# Designing a minibinder for an Amycolatopsis ParB/Sulfiredoxin domain-containing protein

This site on the Amycolatopsis ParB/Sulfiredoxin domain-containing protein mixes hydrophobic side chains with charges and exposed backbone. A binder must cover the greasy surfaces without stranding polar groups away from water or a partner.

Target sequence: MTTIPIKSLHQGNLDTQRSGLDESRIQYFIDHPTEIEGILVYEAPSDGERVTVNGHHRVEAARRLGWTTIEAKLRPGTRTDALTYMDMKRKPWSEIEAENYGQ

Starting 79-residue binder: SEERGYLNLLMFLRNDIRVKQGLPEPTEEQKEVFREIIKLAKSGKVAEMKKAIEALAKKFDIDISDLDPKDFAPDADDD

Backbone model:
Amino acid sequence: MTTIPIKSLHQGNLDTQRSGLDESRIQYFIDHPTEIEGILVYEAPSDGERVTVNGHHRVEAARRLGWTTIEAKLRPGTRTDALTYMDMKRKPWSEIEAENYGQ
Amino acid sequence: SEERGYLNLLMFLRNDIRVKQGLPEPTEEQKEVFREIIKLAKSGKVAEMKKAIEALAKKFDIDISDLDPKDFAPDADDD
């Protein structure tokens, strides 16, 4: 786990095009701040751009609590990789097969 | 579902493998392994799916011990 500045994180364009974050989930983390850890972040090898791929409610809760840093699991990945993953995790099985293998 | 969490973890692991190998696309052998894991998920064979994902990560020396499939589910509260 790595401590990173919250201001260094992008939340991804796909997240901003949805209905927004679940307020009850944000409130849960505000009420249980010891659980605000272990967000998943892609960090681009070329320029170090950081995109949250999981943990968006934790990031928002941390921001509302006035935190400047958060604990993250960093993996190498571009912004395109992050957006692709976030889109993929919601797709039906048949579409995942087609995208990976032409099936 | 638990199968879906493991599938999403597999997609995350696929990216780690791609970066570690320095290749833009999976090899044909890797694609076959991904297909087999997807078949296990569709058949409800969660334990076999977990073991196959762990074996794949070990083959590429990628540590996934701190990754929880519950964090990868599409209806997880942190989407």

All structures and binding outcomes here are computed, and none is measured. Each candidate mutates the best binder so far, called the reference, and is compared with it. Residues belong to the binder unless marked as the target's.

## Helix 1 and its surroundings

Does the candidate with Met11 to Ile and Phe72 to Lys gain or lose affinity?

Result: Neither; predicted affinity is about unchanged, and the reference stays. Ile11 keeps methionine's contact with target Met88 and adds target Tyr85, while position 72 leaves target Leu40 and Tyr85. The effects may cancel.

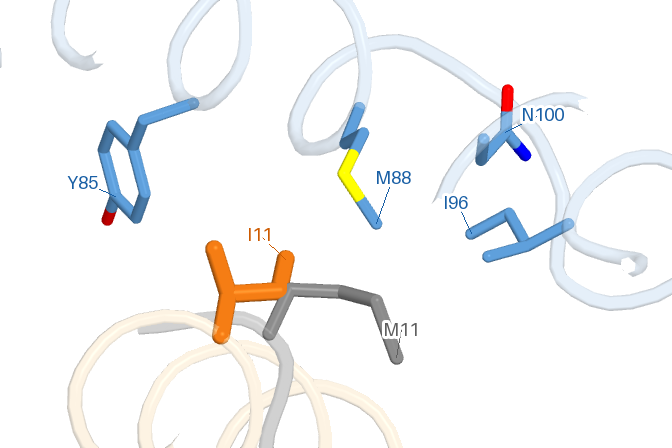
Met11 to Ile, with the old side chain gray, the new one orange, and target residues including Tyr85 and Met88 blue. In every panel, a dashed line is a polar contact in that particular model; the text follows the consensus of the predictions, so the two can differ.

Is Arg4 to Trp with Phe34 to Tyr neutral for binding?

Result: Yes, it is predicted to be neutral, and neither is kept. Position 4 trades hydrogen bonds to the backbone of target Met88, Lys89 and Lys91 for packing against target Trp93, and Tyr34 reaches target Tyr101. Aromatic contact may offset the lost bonds.

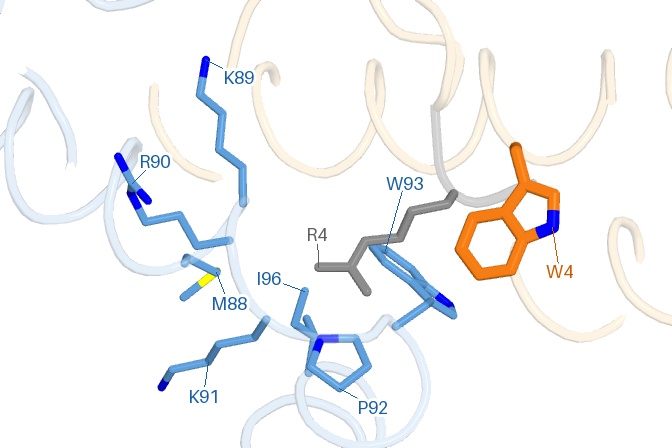
Arg4 to Trp beside target Met88, Lys89, Lys91 and Trp93.

Do Arg14 to Met and Asp16 to Glu make the binder stick better?

Result: Yes, predicted binding improves, and this candidate becomes the reference. Position 14 exchanges a hydrogen bond to target Asn100 for packing against target Tyr101. Glu16 keeps the salt bridge to target Arg75 and, probably through its extra length, hydrogen-bonds to target Tyr42. Either mutation could be responsible.

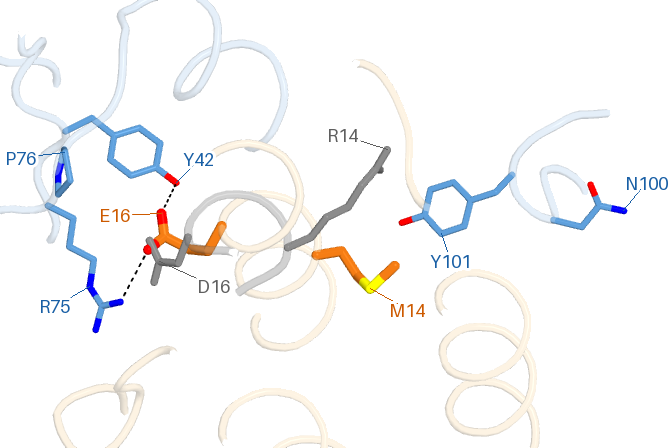
Arg14 to Met and Asp16 to Glu with target Tyr42, Arg75, Asn100 and Tyr101.

Is Phe12 to Ile with Phe34 to Tyr harmful or helpful to the complex?

Result: Very helpful in the prediction, and both carry forward. Phe12 touches target Leu40, Tyr42, Val53, Arg75 and Tyr85; of these, Ile12 retains Leu40 and Tyr85. Position 34 leaves target Ile96 and Tyr101, and the binder shifts. The smaller isoleucine may let the helix settle better, but neither mutation is isolated.

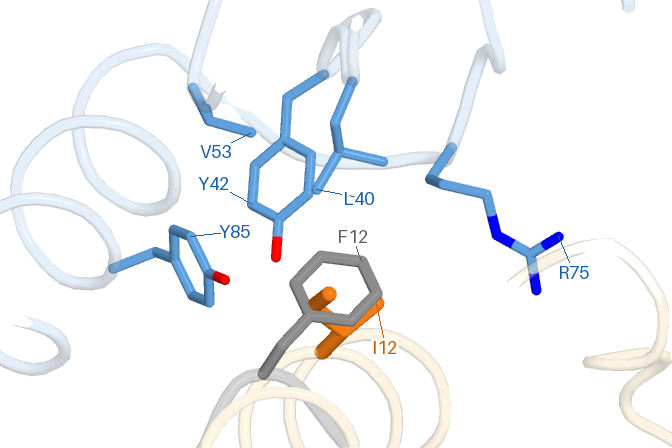
Phe12 to Ile among target Leu40, Tyr42, Val53, Arg75 and Tyr85.

How does binding shift, if at all, with Asn15 to Tyr and Glu16 to Lys?

Result: Predicted binding shifts sharply downward, so the reference stands. Tyr15 gives up a hydrogen bond to the backbone of target Pro76 for one to target Asp81, Lys16 loses the salt bridge to target Arg75, and the binder moves. Added bulk or charge repulsion could be responsible.

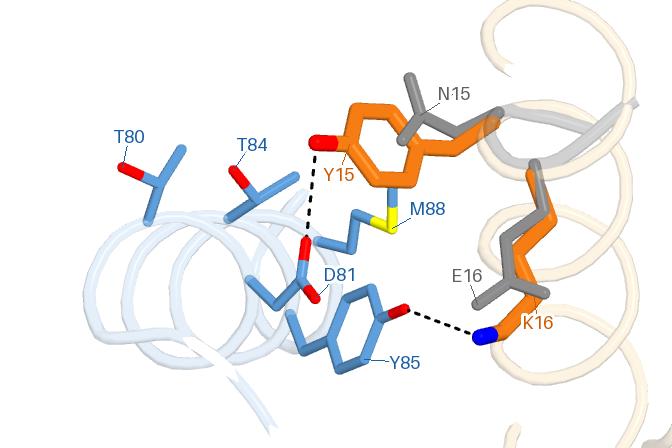
Asn15 to Tyr and Glu16 to Lys near target Asp81 and Tyr85, with the old binder laid onto the new pose.

Does the candidate with Asn8 to Glu and Met11 to Tyr gain or lose affinity?

Result: It loses much of its predicted affinity and is dropped. Glu8 adds a hydrogen bond to target Tyr85. Tyr11 leaves target Met88 and Lys89 and bonds to the backbone of target Asp81 and Tyr85. Burying these polar groups may cost more than their bonds repay.

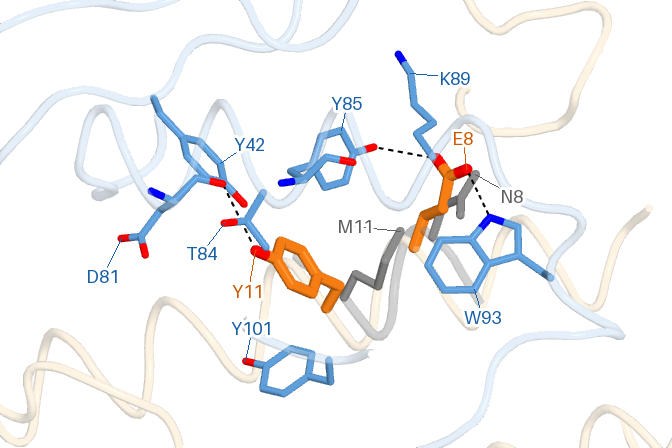
Asn8 to Glu and Met11 to Tyr near target Asp81, Tyr85 and Lys89.

Is Glu16 to Tyr a neutral mutation?

Result: Yes, computed binding is about the same, and Glu16 stays. Tyrosine rests against target Arg75 and Pro76 as glutamate does, suggesting that the salt bridge is dispensable when packing remains.

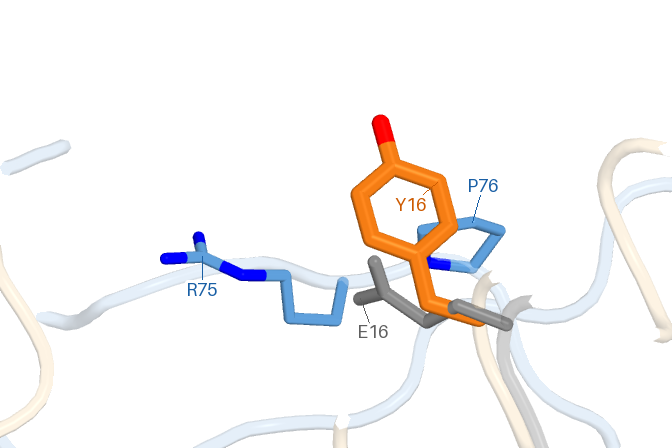
Glu16 to Tyr beside target Arg75 and Pro76.

## Helix 2 and the C-terminal loop

Do Lys42 to Met and Asp79 to Glu strengthen binding?

Result: No, predicted binding stays roughly where it is, and neither is kept. Position 42 moves from target Trp93 and Ile96 to target Glu97. Glu79 loses hydrogen bonds to target Gly55 and His56, but its salt bridge switches from target Lys89 to target Arg90, which may partly compensate.

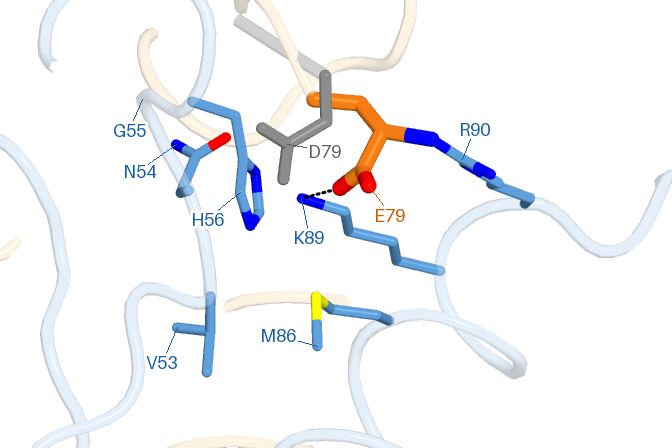
Asp79 to Glu near target Gly55, His56, Lys89 and Arg90.

Is Leu67 to Ala harmful or helpful?

Result: Very harmful in the model, so Leu67 stays. Leucine lies against target Arg75, which alanine hardly reaches. Its bulk probably braces the loop, since Asp77, Asp78 and Asp79 also lose some contacts.

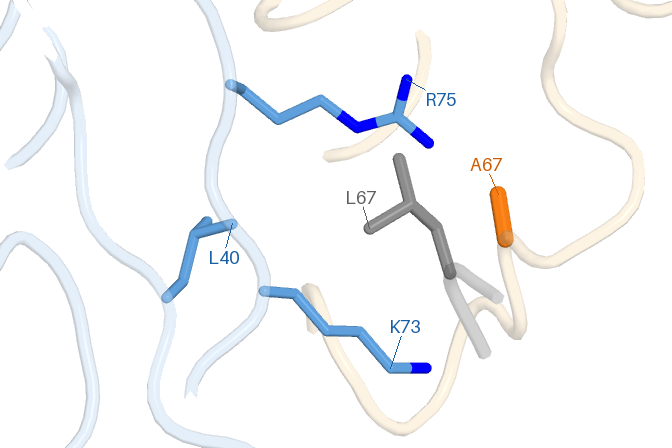
Leu67 to Ala near target Leu40, Lys73 and Arg75.

## Around target Met88 and Trp93

Which way, if either, does Met11 to Phe move binding?

Result: Predicted binding moves upward, giving a new reference. Phe11 keeps contact with target Tyr85 and Met88 while leaving target Lys89 and Tyr101. The contacts alone do not explain the gain, though a rigid, nonpolar ring may fit this patch more snugly.

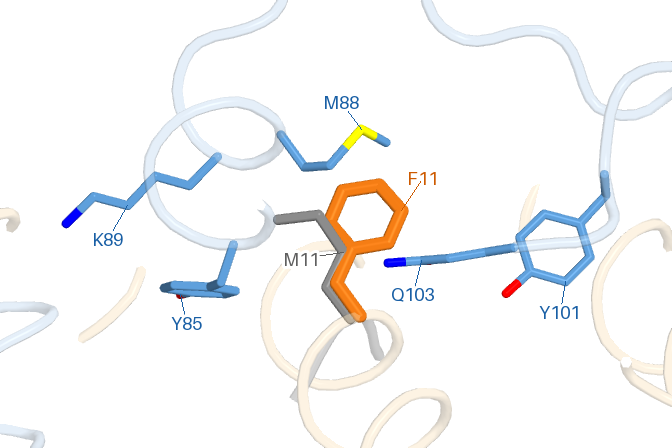
Met11 to Phe with target Tyr85, Met88, Lys89 and Tyr101.

Does the Arg4 to Lys candidate gain or lose affinity?

Result: Predicted affinity falls steeply, and Arg4 stays. Lysine still bonds to the backbone of target Met88 and Lys91, but loses the bond to target Lys89 and the packing against target Trp93. Charge alone apparently cannot replace arginine's flat guanidinium group.

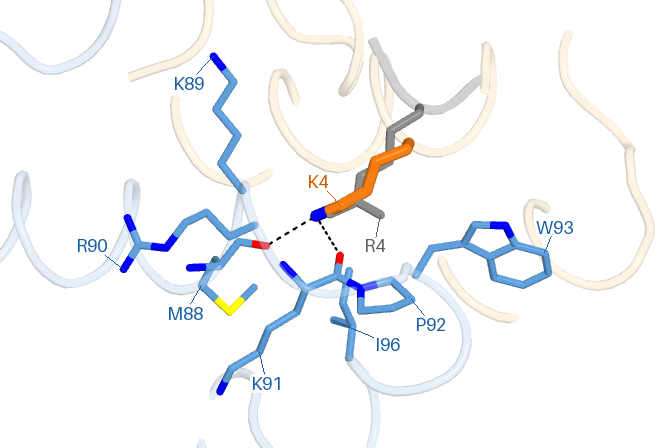
Arg4 to Lys beside target Met88, Lys89, Lys91 and Trp93.

Is Ala41 to Pro neutral for binding?

Result: No, it is predicted to be strongly detrimental and is discarded. Alanine's contact with target Trp93 disappears, and Arg35, Ile38 and Lys39 leave target Ala98. Proline lacks a backbone amide hydrogen and probably distorts helix 2.

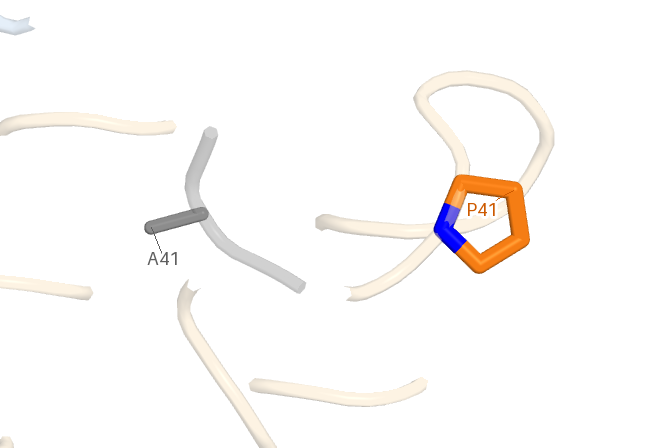
Ala41 to Pro, with the old binder laid onto the new pose and no target residue close enough to draw.

Does Arg4 to Ala make the binder stick better?

Result: No, predicted binding is far worse, and the reference holds. Alanine makes none of arginine's hydrogen bonds to the target backbone and only grazes target Trp93, so it seems too short for either job.

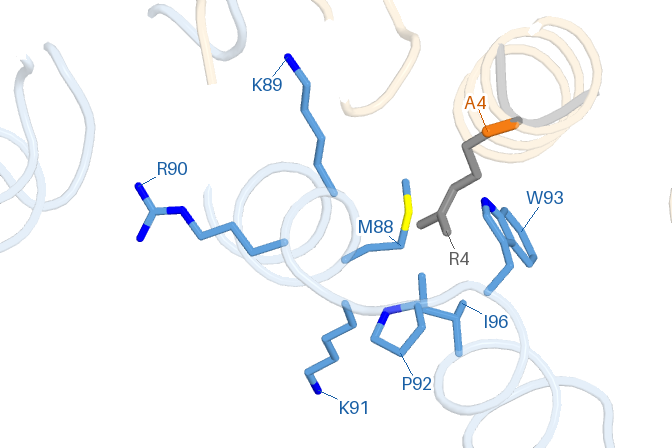
Arg4 to Ala beside target Met88, Lys89, Lys91 and Trp93.

Is Arg4 to Ala harmful or helpful when paired with Phe72 to Tyr?

Result: The pair is predicted to be harmful and is dropped. Position 4 loses its target contacts, while Tyr72 keeps target Leu40 and adds target Asn54. The loss is milder than with Ala4 alone, so tyrosine may partly compensate.

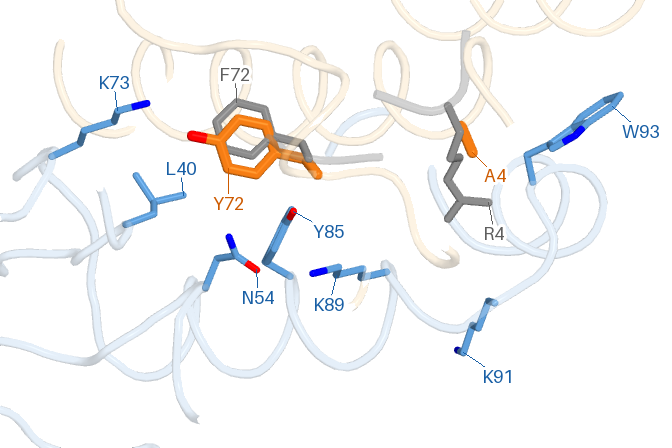
Arg4 to Ala and Phe72 to Tyr with target Leu40, Asn54, Lys89 and Trp93.

## The target Tyr85 patch and flanking contacts

How does binding respond to Phe11 to Val with Glu25 to Pro?

Result: Modelled binding shifts downward, and neither is kept. Val11 still touches target Tyr85 and Met88 but presumably covers them less fully. Pro25 loses a glancing contact with target Gly102 and Gln103 and may also contribute.

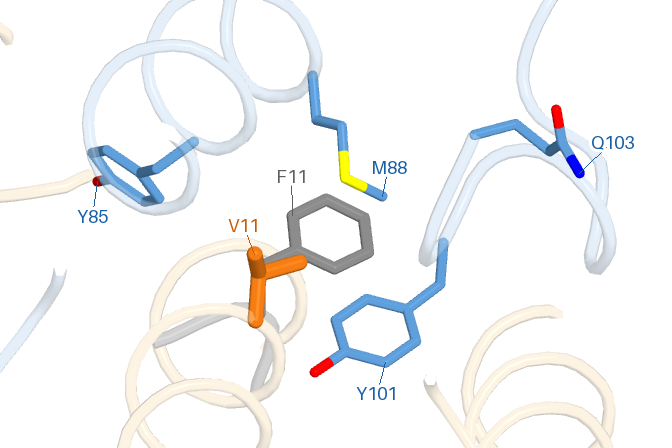
Phe11 to Val beside target Tyr85 and Met88.

Does the candidate with Phe11 to Ile and Phe72 to Val gain or lose affinity?

Result: It loses heavily in predicted affinity and is set aside. Ile11 retains target Tyr85 and Met88, while Val72 leaves target Leu40 and bonds through its backbone to target Tyr85. Removing both rings may leave the patch underfilled.

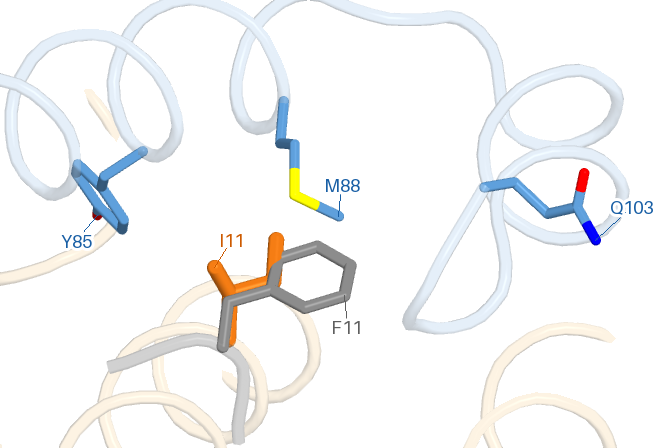
Phe11 to Ile beside target Tyr85, Met88 and Gln103.

Is Lys39 to Pro with Asp63 to Phe neutral?

Result: No, it is computed to be detrimental, and the reference stays. Position 63 keeps its backbone hydrogen bond to target Arg75, but Pro39, Arg35 and Ile38 lose target Ala98. Proline disturbing helix 2 is a plausible cause, though it is not tested alone here.

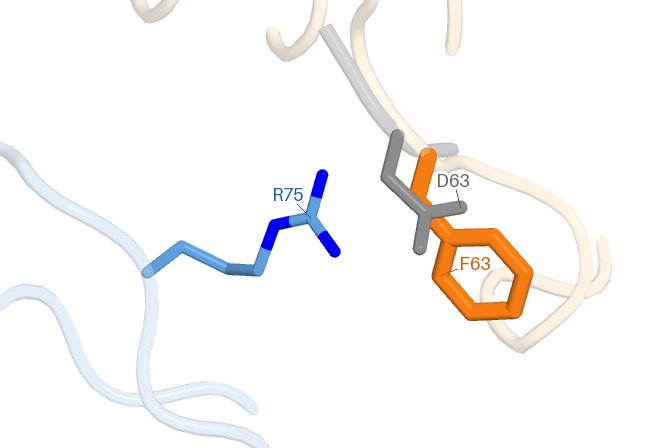
Asp63 to Phe beside target Arg75.

## The whole interface

The best design carries Met11 to Phe, Phe12 to Ile, Arg14 to Met, Asp16 to Glu and Phe34 to Tyr. It is predicted to bind far better than the start, with a confidently modelled interface.

Final sequence: SEERGYLNLLFILMNEIRVKQGLPEPTEEQKEVYREIIKLAKSGKVAEMKKAIEALAKKFDIDISDLDPKDFAPDADDD

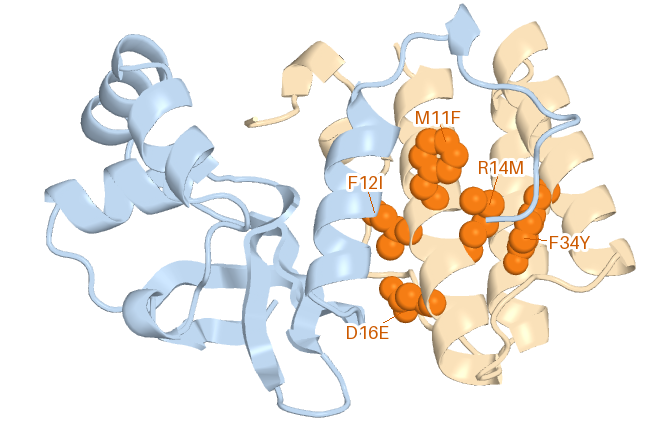
The final complex, with the target pale blue, the binder pale orange and the mutated side chains as orange spheres.

The predictions favor a nonpolar center on helix 1, with Phe11 against target Tyr85 and Met88, and Ile12 against target Leu40 and Tyr85. Ile12 with Tyr34, and Met14 with Glu16, are supported only as pairs. Position 4 favors arginine, which both bonds to the target backbone and covers target Trp93. Tryptophan, which also reaches that ring, is tolerated in an early paired candidate.

Target Arg75 is best served by leucine's bulk at 67, with glutamate or tyrosine at 16. In the model, Phe72 covers target Leu40, and the acidic tail at 77 to 79 meets basic target residues.

The predictions disfavor lysine or alanine at 4, alanine at 67 and proline in helix 2. On paired evidence only, they also argue against replacing Phe11 with smaller side chains, combining Glu8 with Tyr11, or combining Tyr15 with Lys16.